Substitutions in a minibinder directed at a sigma-70 factor

The target is a sigma-70 family RNA polymerase sigma factor from Microbacteriaceae.

Target sequence: MTAEAAAVPAVRHVSVATALNVPNFVEREAPALLDYFGRRVPAEDAADLLGETLVVVWRRVSVIPNDETRARMWLYGVARKVLSGHRRSTKRQTALAEKLRLELSVQPVHEATEFDRVREQIAQLPEIDREIIGLVYWEGFSLTEVAGILGMRPATVRSRHARARATLRLALGT

Starting binder sequence: MEEAIRAFKKQFKTFRREKLAEVKARMREVRESSPPPDDPERVDEEKREIYREFLRKLIKFLIELFEELMKLRAAR

Co-folded model of the target and the binder:
């Protein structure tokens, strides 16, 4: 059985013998990270979560892996923890925050239709399957890396990924 | 250190709120422009560009603030 590893190559870059340049790493990763949050929360909340993530990066700069692939995995582990904290806090938020979000609901997307259809179908998957598909499709992680980020067994990630892809294939009519 | 983080968060939230208000105003202007038989695809592209610009400004401002935090860490 062909694994999805070929579709999302695991890049192991031998870094120069120096430590990761954290400001440059953050600058490179910030747009993708903002998109990650934006697919899960309103734009203003996404920006705030990016800020919270950068605070964690700053506080824990000494433990960031020097390897870019592992640093990126670490970064998304942080982002997920920040997102979880936000979701717990949001349960206590008022209708005012919800009203402001609705006023901004006209969220532009790229060149329209192919990404809109895929995003809508992914939104209908169970939450964990959405996360697996998104991390592979948008963030470009391998299934092994996704397993590491999510703290799941690789076999479980592979199985759920295969089923989610089959579901999406049926829904998109291909 | 906690004071710097608090200032970071406050400055960013203030900037975000101001820029978001600007975006909402620009979106209203696009929607309330005289309603001729317009090309809907052109209107959608205008809205998308307004959001891209907003996101670029947000990211740029966040990175500037993060670099200031990094300078404080290096000074210790």
């Amino acid at each position: 059985m062909t694994a999805e590893a070929a579709a999302v190559p695991a890049v192991r870059h031998v870094s120069v013998a120096t430590a990761l340049n954290v400001p440059n790493f953050v600058e490179r990763e910030a747009p993708a990270l903002l998109d990650y949050f934006g697919r899960r929360v309103p734009a203003e909340d996404a920006a705030d979560l990016l800020g919270e993530t950068l605070v964690v990066v700053w506080r824990r700069v000494s433990v960031i892996p020097n390897d870019e692939t592992r640093a990126r995995m670490w970064l998304y582990g942080v982002a997920r923890k920040v997102l979880s904290g936000h979701r717990r806090s949001t349960k206590r938020q008022t209708a005012l925050a919800e009203k402001l979000r609705l006023e901004l609901s006209v969220q532009p997307v790229h060149e329209a239709t192919e990404f809109d259809r895929v995003r809508e179908q992914i939104a209908q998957l169970p939450e964990i399957d959405r996360e697996i598909i998104g991390l592979v499709y948008w963030e470009g992680f391998s299934l092994t890396e996704v397993a590491g980020i999510l703290g799941m067994r690789p076999a479980t990630v592979r199985s759920r990924h295969a089923r989610a892809r089959a579901t999406l294939r049926l829904a998109l009519g291909t | 250190m906690e004071e710097a983080i608090r200032a970071f968060k406050k400055q960013f939230k203030t900037f975000r709120r101001e820029k978001l208000a600007e975006v909402k105003a620009r979106m209203r202007e696009v929607r309330e422009s005289s309603p001729p038989p317009d090309d809907p695809e052109r209107v959608d592209e205008e809205k998308r560009e307004i959001y891209r610009e907003f996101l670029r400004k947000l990211i740029k401002f966040l990175i500037e603030l993060f670099e200031e935090l990094m300078k404080l860490r290096a000074a210790r």

All structures here are computer models, and the effects on binding are predicted from them rather than measured.

1. F66K replaces a phenylalanine in binder helix 2 that nestles among target V22, V26, L54, V57 and W58. The mutant is expected to reduce affinity greatly, and the starting design remains the parent sequence. No reliable binding mode emerges, probably because a charged lysine is costly to bury in this nonpolar pocket.

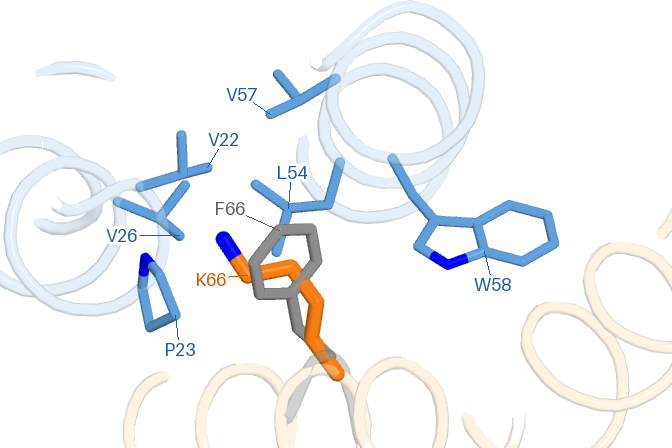
F66K, overlaid on the parent's pose, near target V22, V26, L54, V57 and W58, with the old side chain gray, the new one orange and target residues blue. Each close-up shows one of several predicted models, with close polar atoms joined by dashes; some don't hold up in repeat predictions, and the text doesn't count them.

2. F12Y+R16N alters binder helix 1, where F12 touches target A47, and R16 lies against target E44 and forms a salt bridge with D48. Predicted affinity is essentially unchanged, so the pair is not kept. Y12 meets target D48 and G51 and hydrogen-bonds to the E52 backbone, while N16 touches target A47 and hydrogen-bonds to D48. These bonds may offset the lost salt bridge.

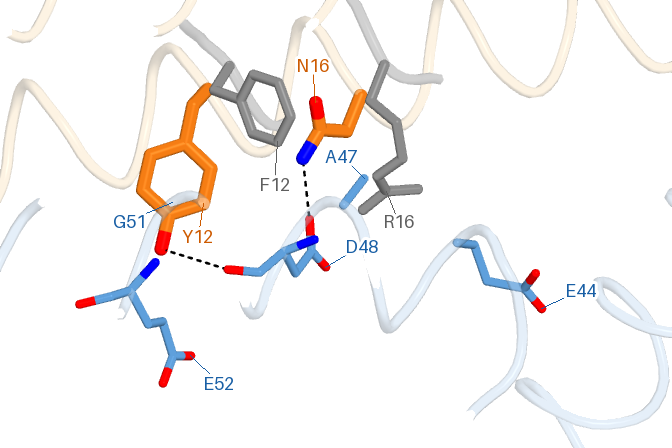
F12Y+R16N beside target E44, A47, D48, G51 and E52.

3. K13R+R28A changes two helix 1 residues that have no lasting contact with the target. Little effect on affinity is expected, and the parent sequence stands. R13 only grazes target D48 and A28 finds no partner, which suggests that both positions are peripheral.

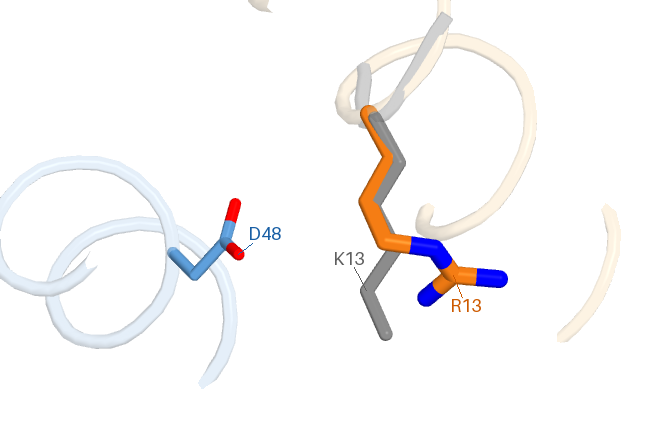
K13R beside target D48.

4. K9V+I63Y replaces the helix 1 lysine paired with target E52 and the helix 2 isoleucine resting on target V26 and E27. Together they are expected to reduce affinity and are discarded. The binder cannot be placed with confidence. Either the missing salt bridge or the bulk of tyrosine could be responsible.

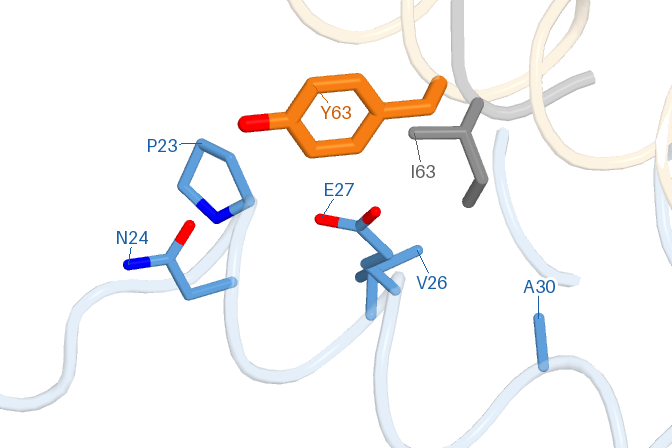
I63Y near target P23, V26, E27 and A30.

5. L69I exchanges isomers in helix 2, where the leucine leans on target W58 and hydrogen-bonds to it through the backbone. Reduced affinity is predicted, so leucine stays. The mutant's placement is uncertain, but a side chain that branches closer to the backbone may fit the tryptophan less well.

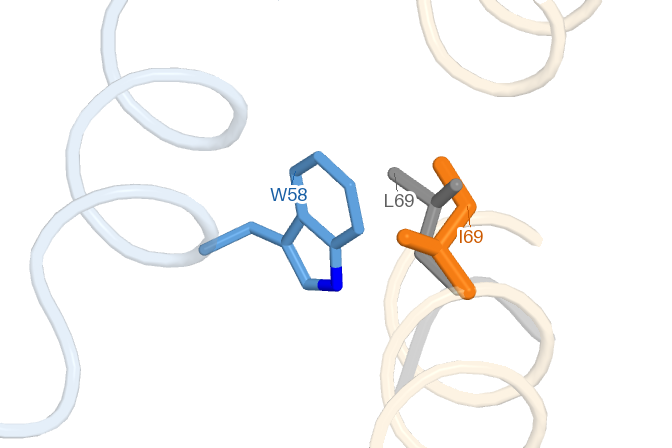
L69I beside target W58.

6. K9S+R73E removes two positive charges from the binder: K9, which pairs with target E52, and helix 2 residue R73, which touches target V61 and hydrogen-bonds to the W58 backbone. This mutant is expected to reduce affinity and is set aside. No dependable complex is obtained. Loss of either polar interaction could matter, and although both mutants lacking K9 fare poorly, neither isolates it.

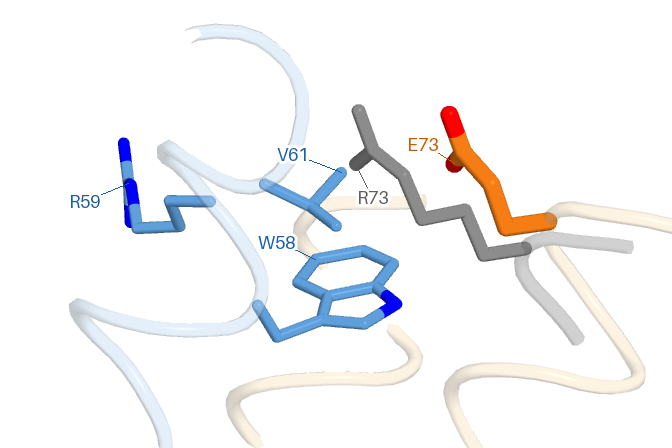
R73E near target W58, R59 and V61.

7. R31I puts a nonpolar residue at a helix 1 position with no stable target partner. Affinity is expected to stay about level, and arginine is retained. I31 likewise makes no steady contact, so its hydrophobic surface probably goes unused.

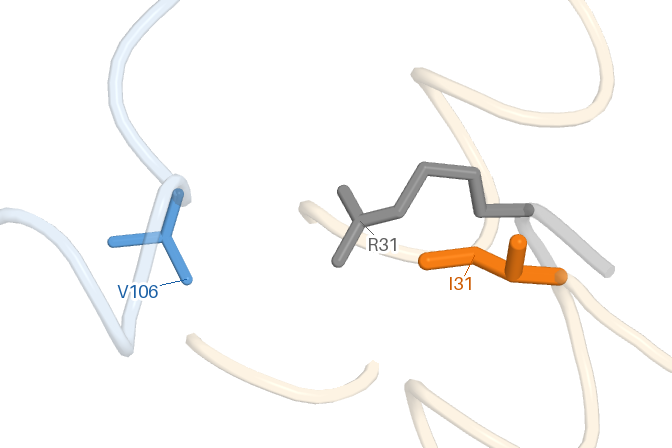
R31I with target V106.

8. K24L replaces a helix 1 lysine that forms a salt bridge with target E103 and touches L104. It is expected to enhance affinity greatly, and the mutant becomes the parent sequence. L24 settles against target L96, K99 and L100. Binder L20 shifts from target L104 to L96, and binder M27 gains target L100 and E103. A continuous nonpolar face seems to suit this leucine-rich target helix better than the ion pair does.

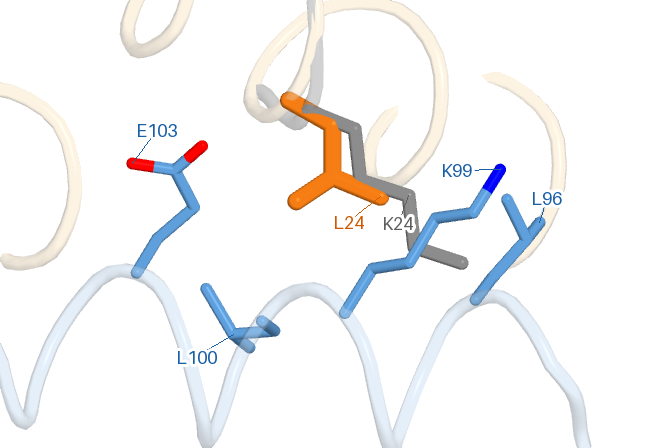
K24L, with the old binder overlaid on the new pose, near target L96, K99, L100 and E103.

9. L62K introduces a charge where helix 2 lies against target L50 and G51. Sharply reduced affinity is predicted, and the substitution is dropped. The model finds no convincing arrangement. Glycine lets helices approach closely, which probably leaves little room for water around a lysine's charge.

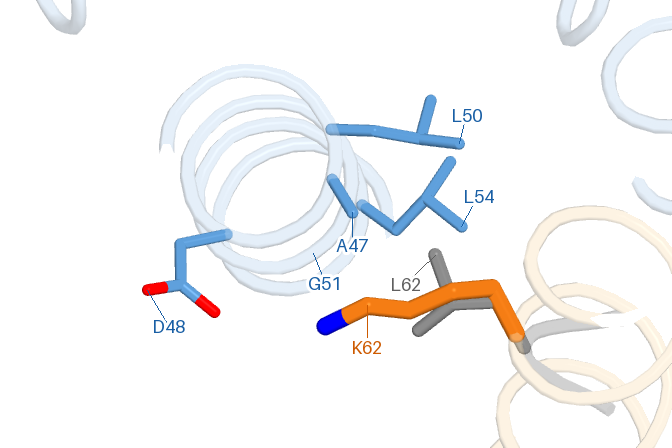
L62K near target A47, D48, L50, G51 and L54.

10. M1D+R17E makes two binder positions acidic: the N-terminal M1, which touches target W58, and R17 in helix 1, which touches target L96. The pair is expected to enhance affinity and is carried forward. D1 still meets target W58, E17 only brushes L96, and binder M70 gains target V22. These small shifts do not clearly explain the gain or show which substitution supplies it.

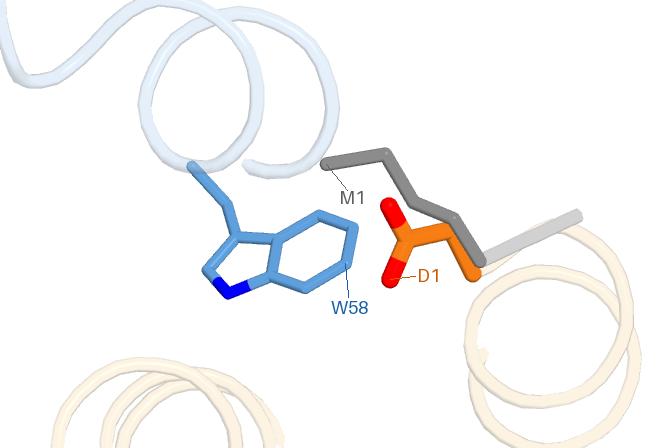
M1D beside target W58.

11. F54M replaces a helix 2 ring in marginal contact with target L100. With no appreciable change in predicted affinity, the parent sequence is kept. Methionine reaches that leucine just as faintly, so neither side chain appears to contribute much in this setting.

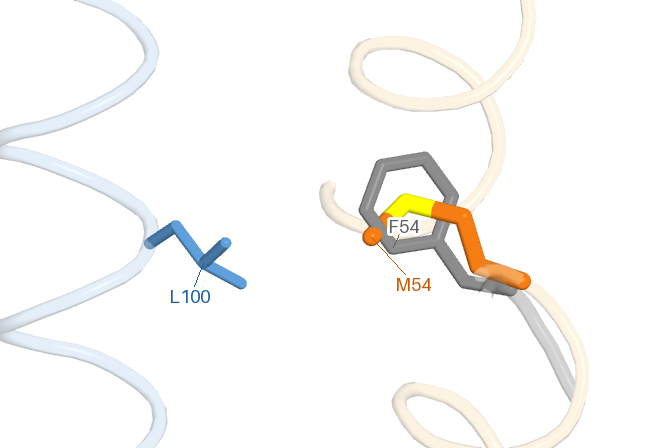
F54M beside target L100.

12. R31L+F66H alters binder R31, which now forms a salt bridge with target E103, and binder F66, still enclosed by target V22, V26, L54, V57 and W58. A large reduction in affinity is expected, and neither substitution survives. The complex has no well-defined geometry. A smaller, more polar ring in the pocket is the likely cause, given F66K, although the lost salt bridge may contribute.

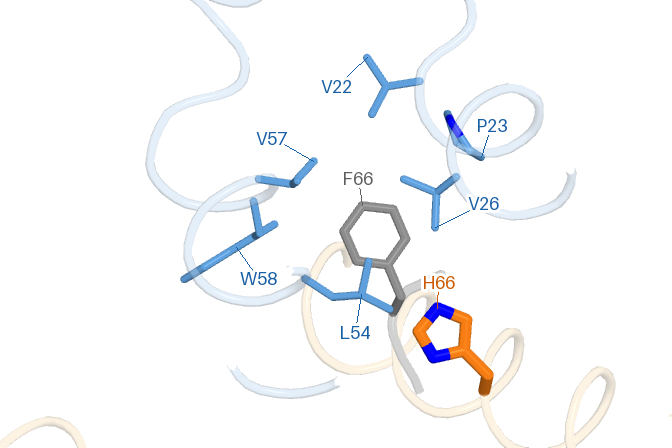
F66H, overlaid on the parent's pose, near target V22, V26, L54, V57 and W58.

13. D1E+I5L makes two conservative changes near the binder's N-terminus, where D1 touches target W58 and helix 1 residue I5 spans target V55, W58 and R59. The mutant is expected to reduce affinity substantially and is rejected. E1 keeps its contact, but L5 misses target R59, and binder F8 leaves target G51. Leucine's shape may disturb the seating of helix 1, though these losses hardly explain so large an effect.

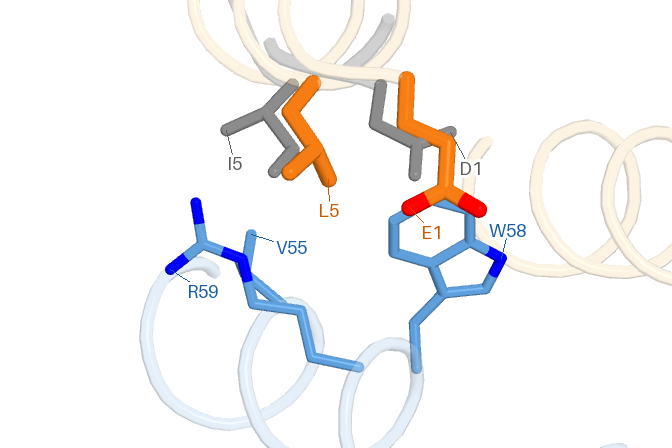
D1E+I5L near target V55, W58 and R59.

14. I59M places a longer, unbranched side chain in helix 2, where isoleucine contacts target A30, P31 and L34. Enhanced affinity is predicted, and M59 enters the parent sequence. It keeps those partners and also reaches target L50, probably filling the hydrophobic groove more fully. Nearby, binder L58 gains target A47 and binder I63 gains target A30, while binder R16 loses a salt bridge with target E44.

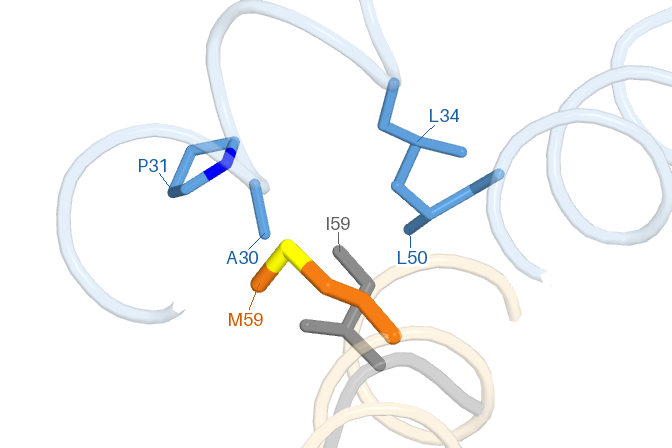
I59M among target A30, P31, L34 and L50.

15. L69V shortens the helix 2 leucine that rests on target W58. This is expected to reduce affinity, so it is not adopted. V69 preserves both the contact and the backbone hydrogen bond, leaving no obvious cause among the contacts. Valine and isoleucine both branch at the β-carbon, so poorer fit or lower helix propensity could account for both mutants at this position.

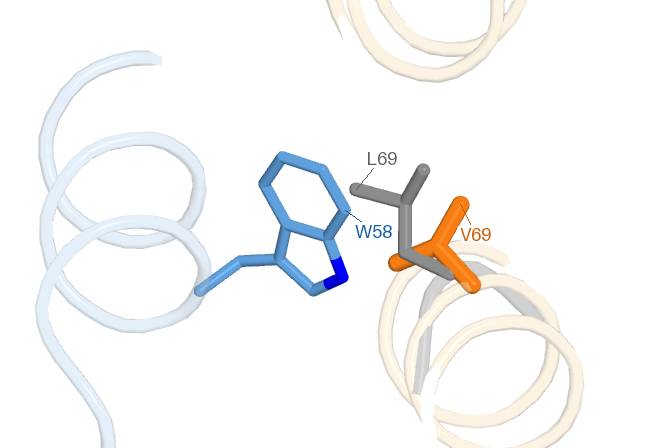
L69V beside target W58.

16. M27Y brings an aromatic ring to helix 1, where methionine lies across target L100, E103 and L104. Predicted affinity hardly moves, and methionine remains. Y27 retains target L100 and E103 but not L104, and binder K47 loses a hydrogen bond to the target E103 backbone. The ring's broader surface may compensate.

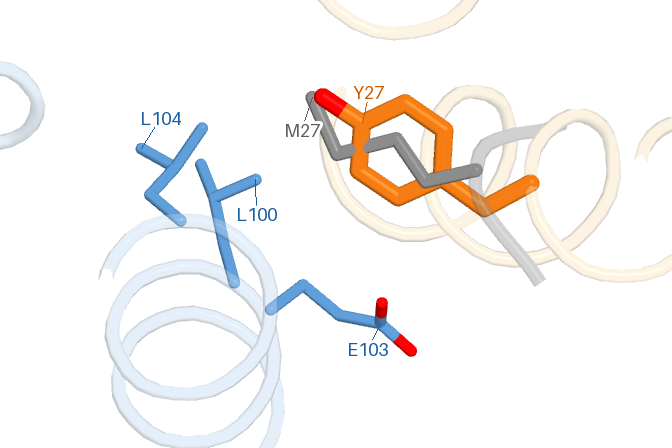
M27Y near target L100, E103 and L104.

17. I5L+L58M changes both binder helices, at I5, which contacts target V55, W58 and R59, and at L58, which contacts target A47. The combination is expected to reduce affinity and is left behind. M58 keeps its partner, whereas L5 again misses target R59, binder F8 again leaves target G51, and binder D1 loses target W58. The recurring losses implicate I5L, although it is never tested alone.

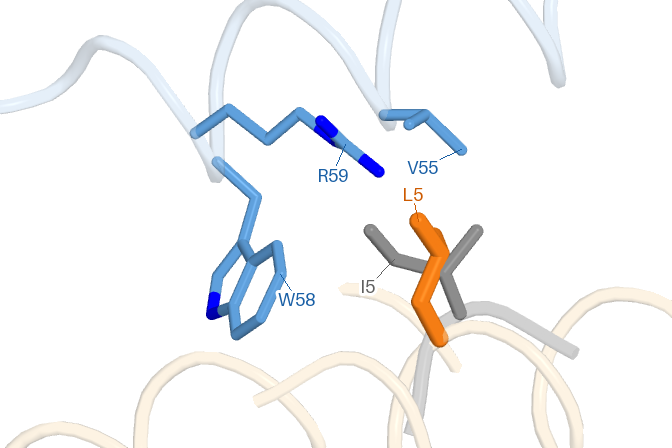
I5L near target V55, W58 and R59.

18. F12Y+Y51N alters two binder aromatics. F12 in helix 1 touches target A47 and D48, while Y51 in helix 2 touches target A43, L100 and L104 and hydrogen-bonds to the backbone of A43 and E44. The pair is expected to enhance affinity and is kept. Y12 adds hydrogen bonds to the side chain and backbone of target D48, and N51 retains only target L104. Binder E17 gains a hydrogen bond to target T94, and binder F54 closes onto target L100. The new hydroxyl, the space freed at position 51, or both may help, but their effects cannot be separated.

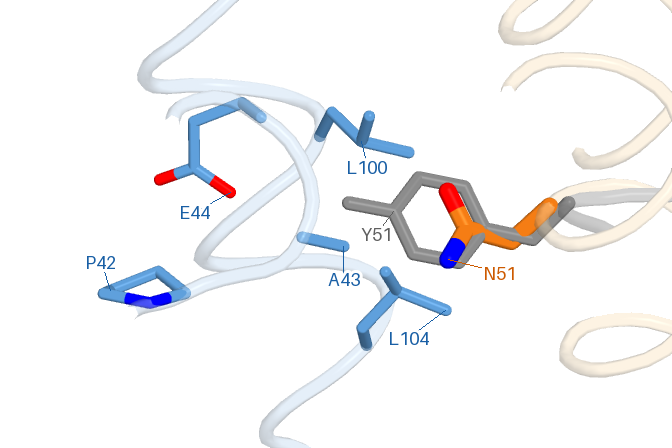
Y51N near target A43, E44, L100 and L104.

The best design overall carries M1D+F12Y+R17E+K24L+Y51N+I59M. Its interface is modelled with confidence, and its predicted affinity is far greater than that of the starting binder.

Final binder sequence: DEEAIRAFKKQYKTFREEKLAEVLARMREVRESSPPPDDPERVDEEKREINREFLRKLMKFLIELFEELMKLRAAR

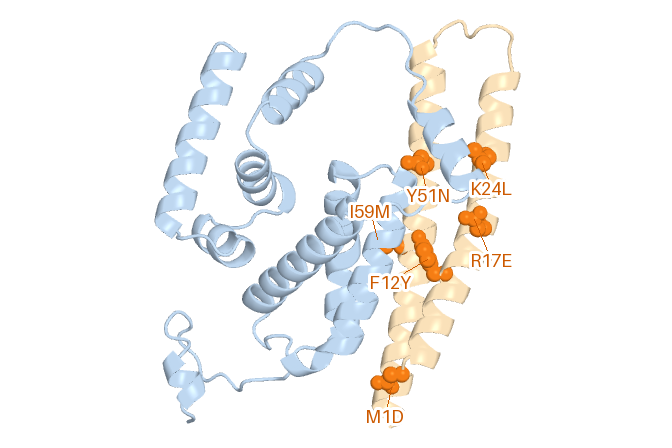
The final complex, with the target pale blue, the binder pale orange and side chains that differ from the start as orange spheres.

For this target, the predictions favor a nonpolar core on binder helix 2: phenylalanine at 66 in the pocket formed by target V22, V26, L54, V57 and W58, leucine at 62 over target L50 and G51, leucine at 69 against target W58, and methionine at 59 reaching target L50. On helix 1, they favor leucine at 24, flanked by L20 and M27, to cover the target helix around L96 and L100, and probably isoleucine at 5 against target V55, W58 and R59.

Polar contacts border this core in the final model: binder Y12 and R16 with target D48, binder E2 with target R59, binder R31 and K47 with target E103, and binder R73 with the target W58 backbone. Their individual contributions remain unresolved, and D1, Y12, E17 and N51 in the binder are supported only in their paired substitutions. The predictions argue against lysine at binder positions 62 or 66 and β-branched residues at 69 and, less certainly, against histidine at 66, leucine at 5, tyrosine at 63 and the loss of K9 or R73.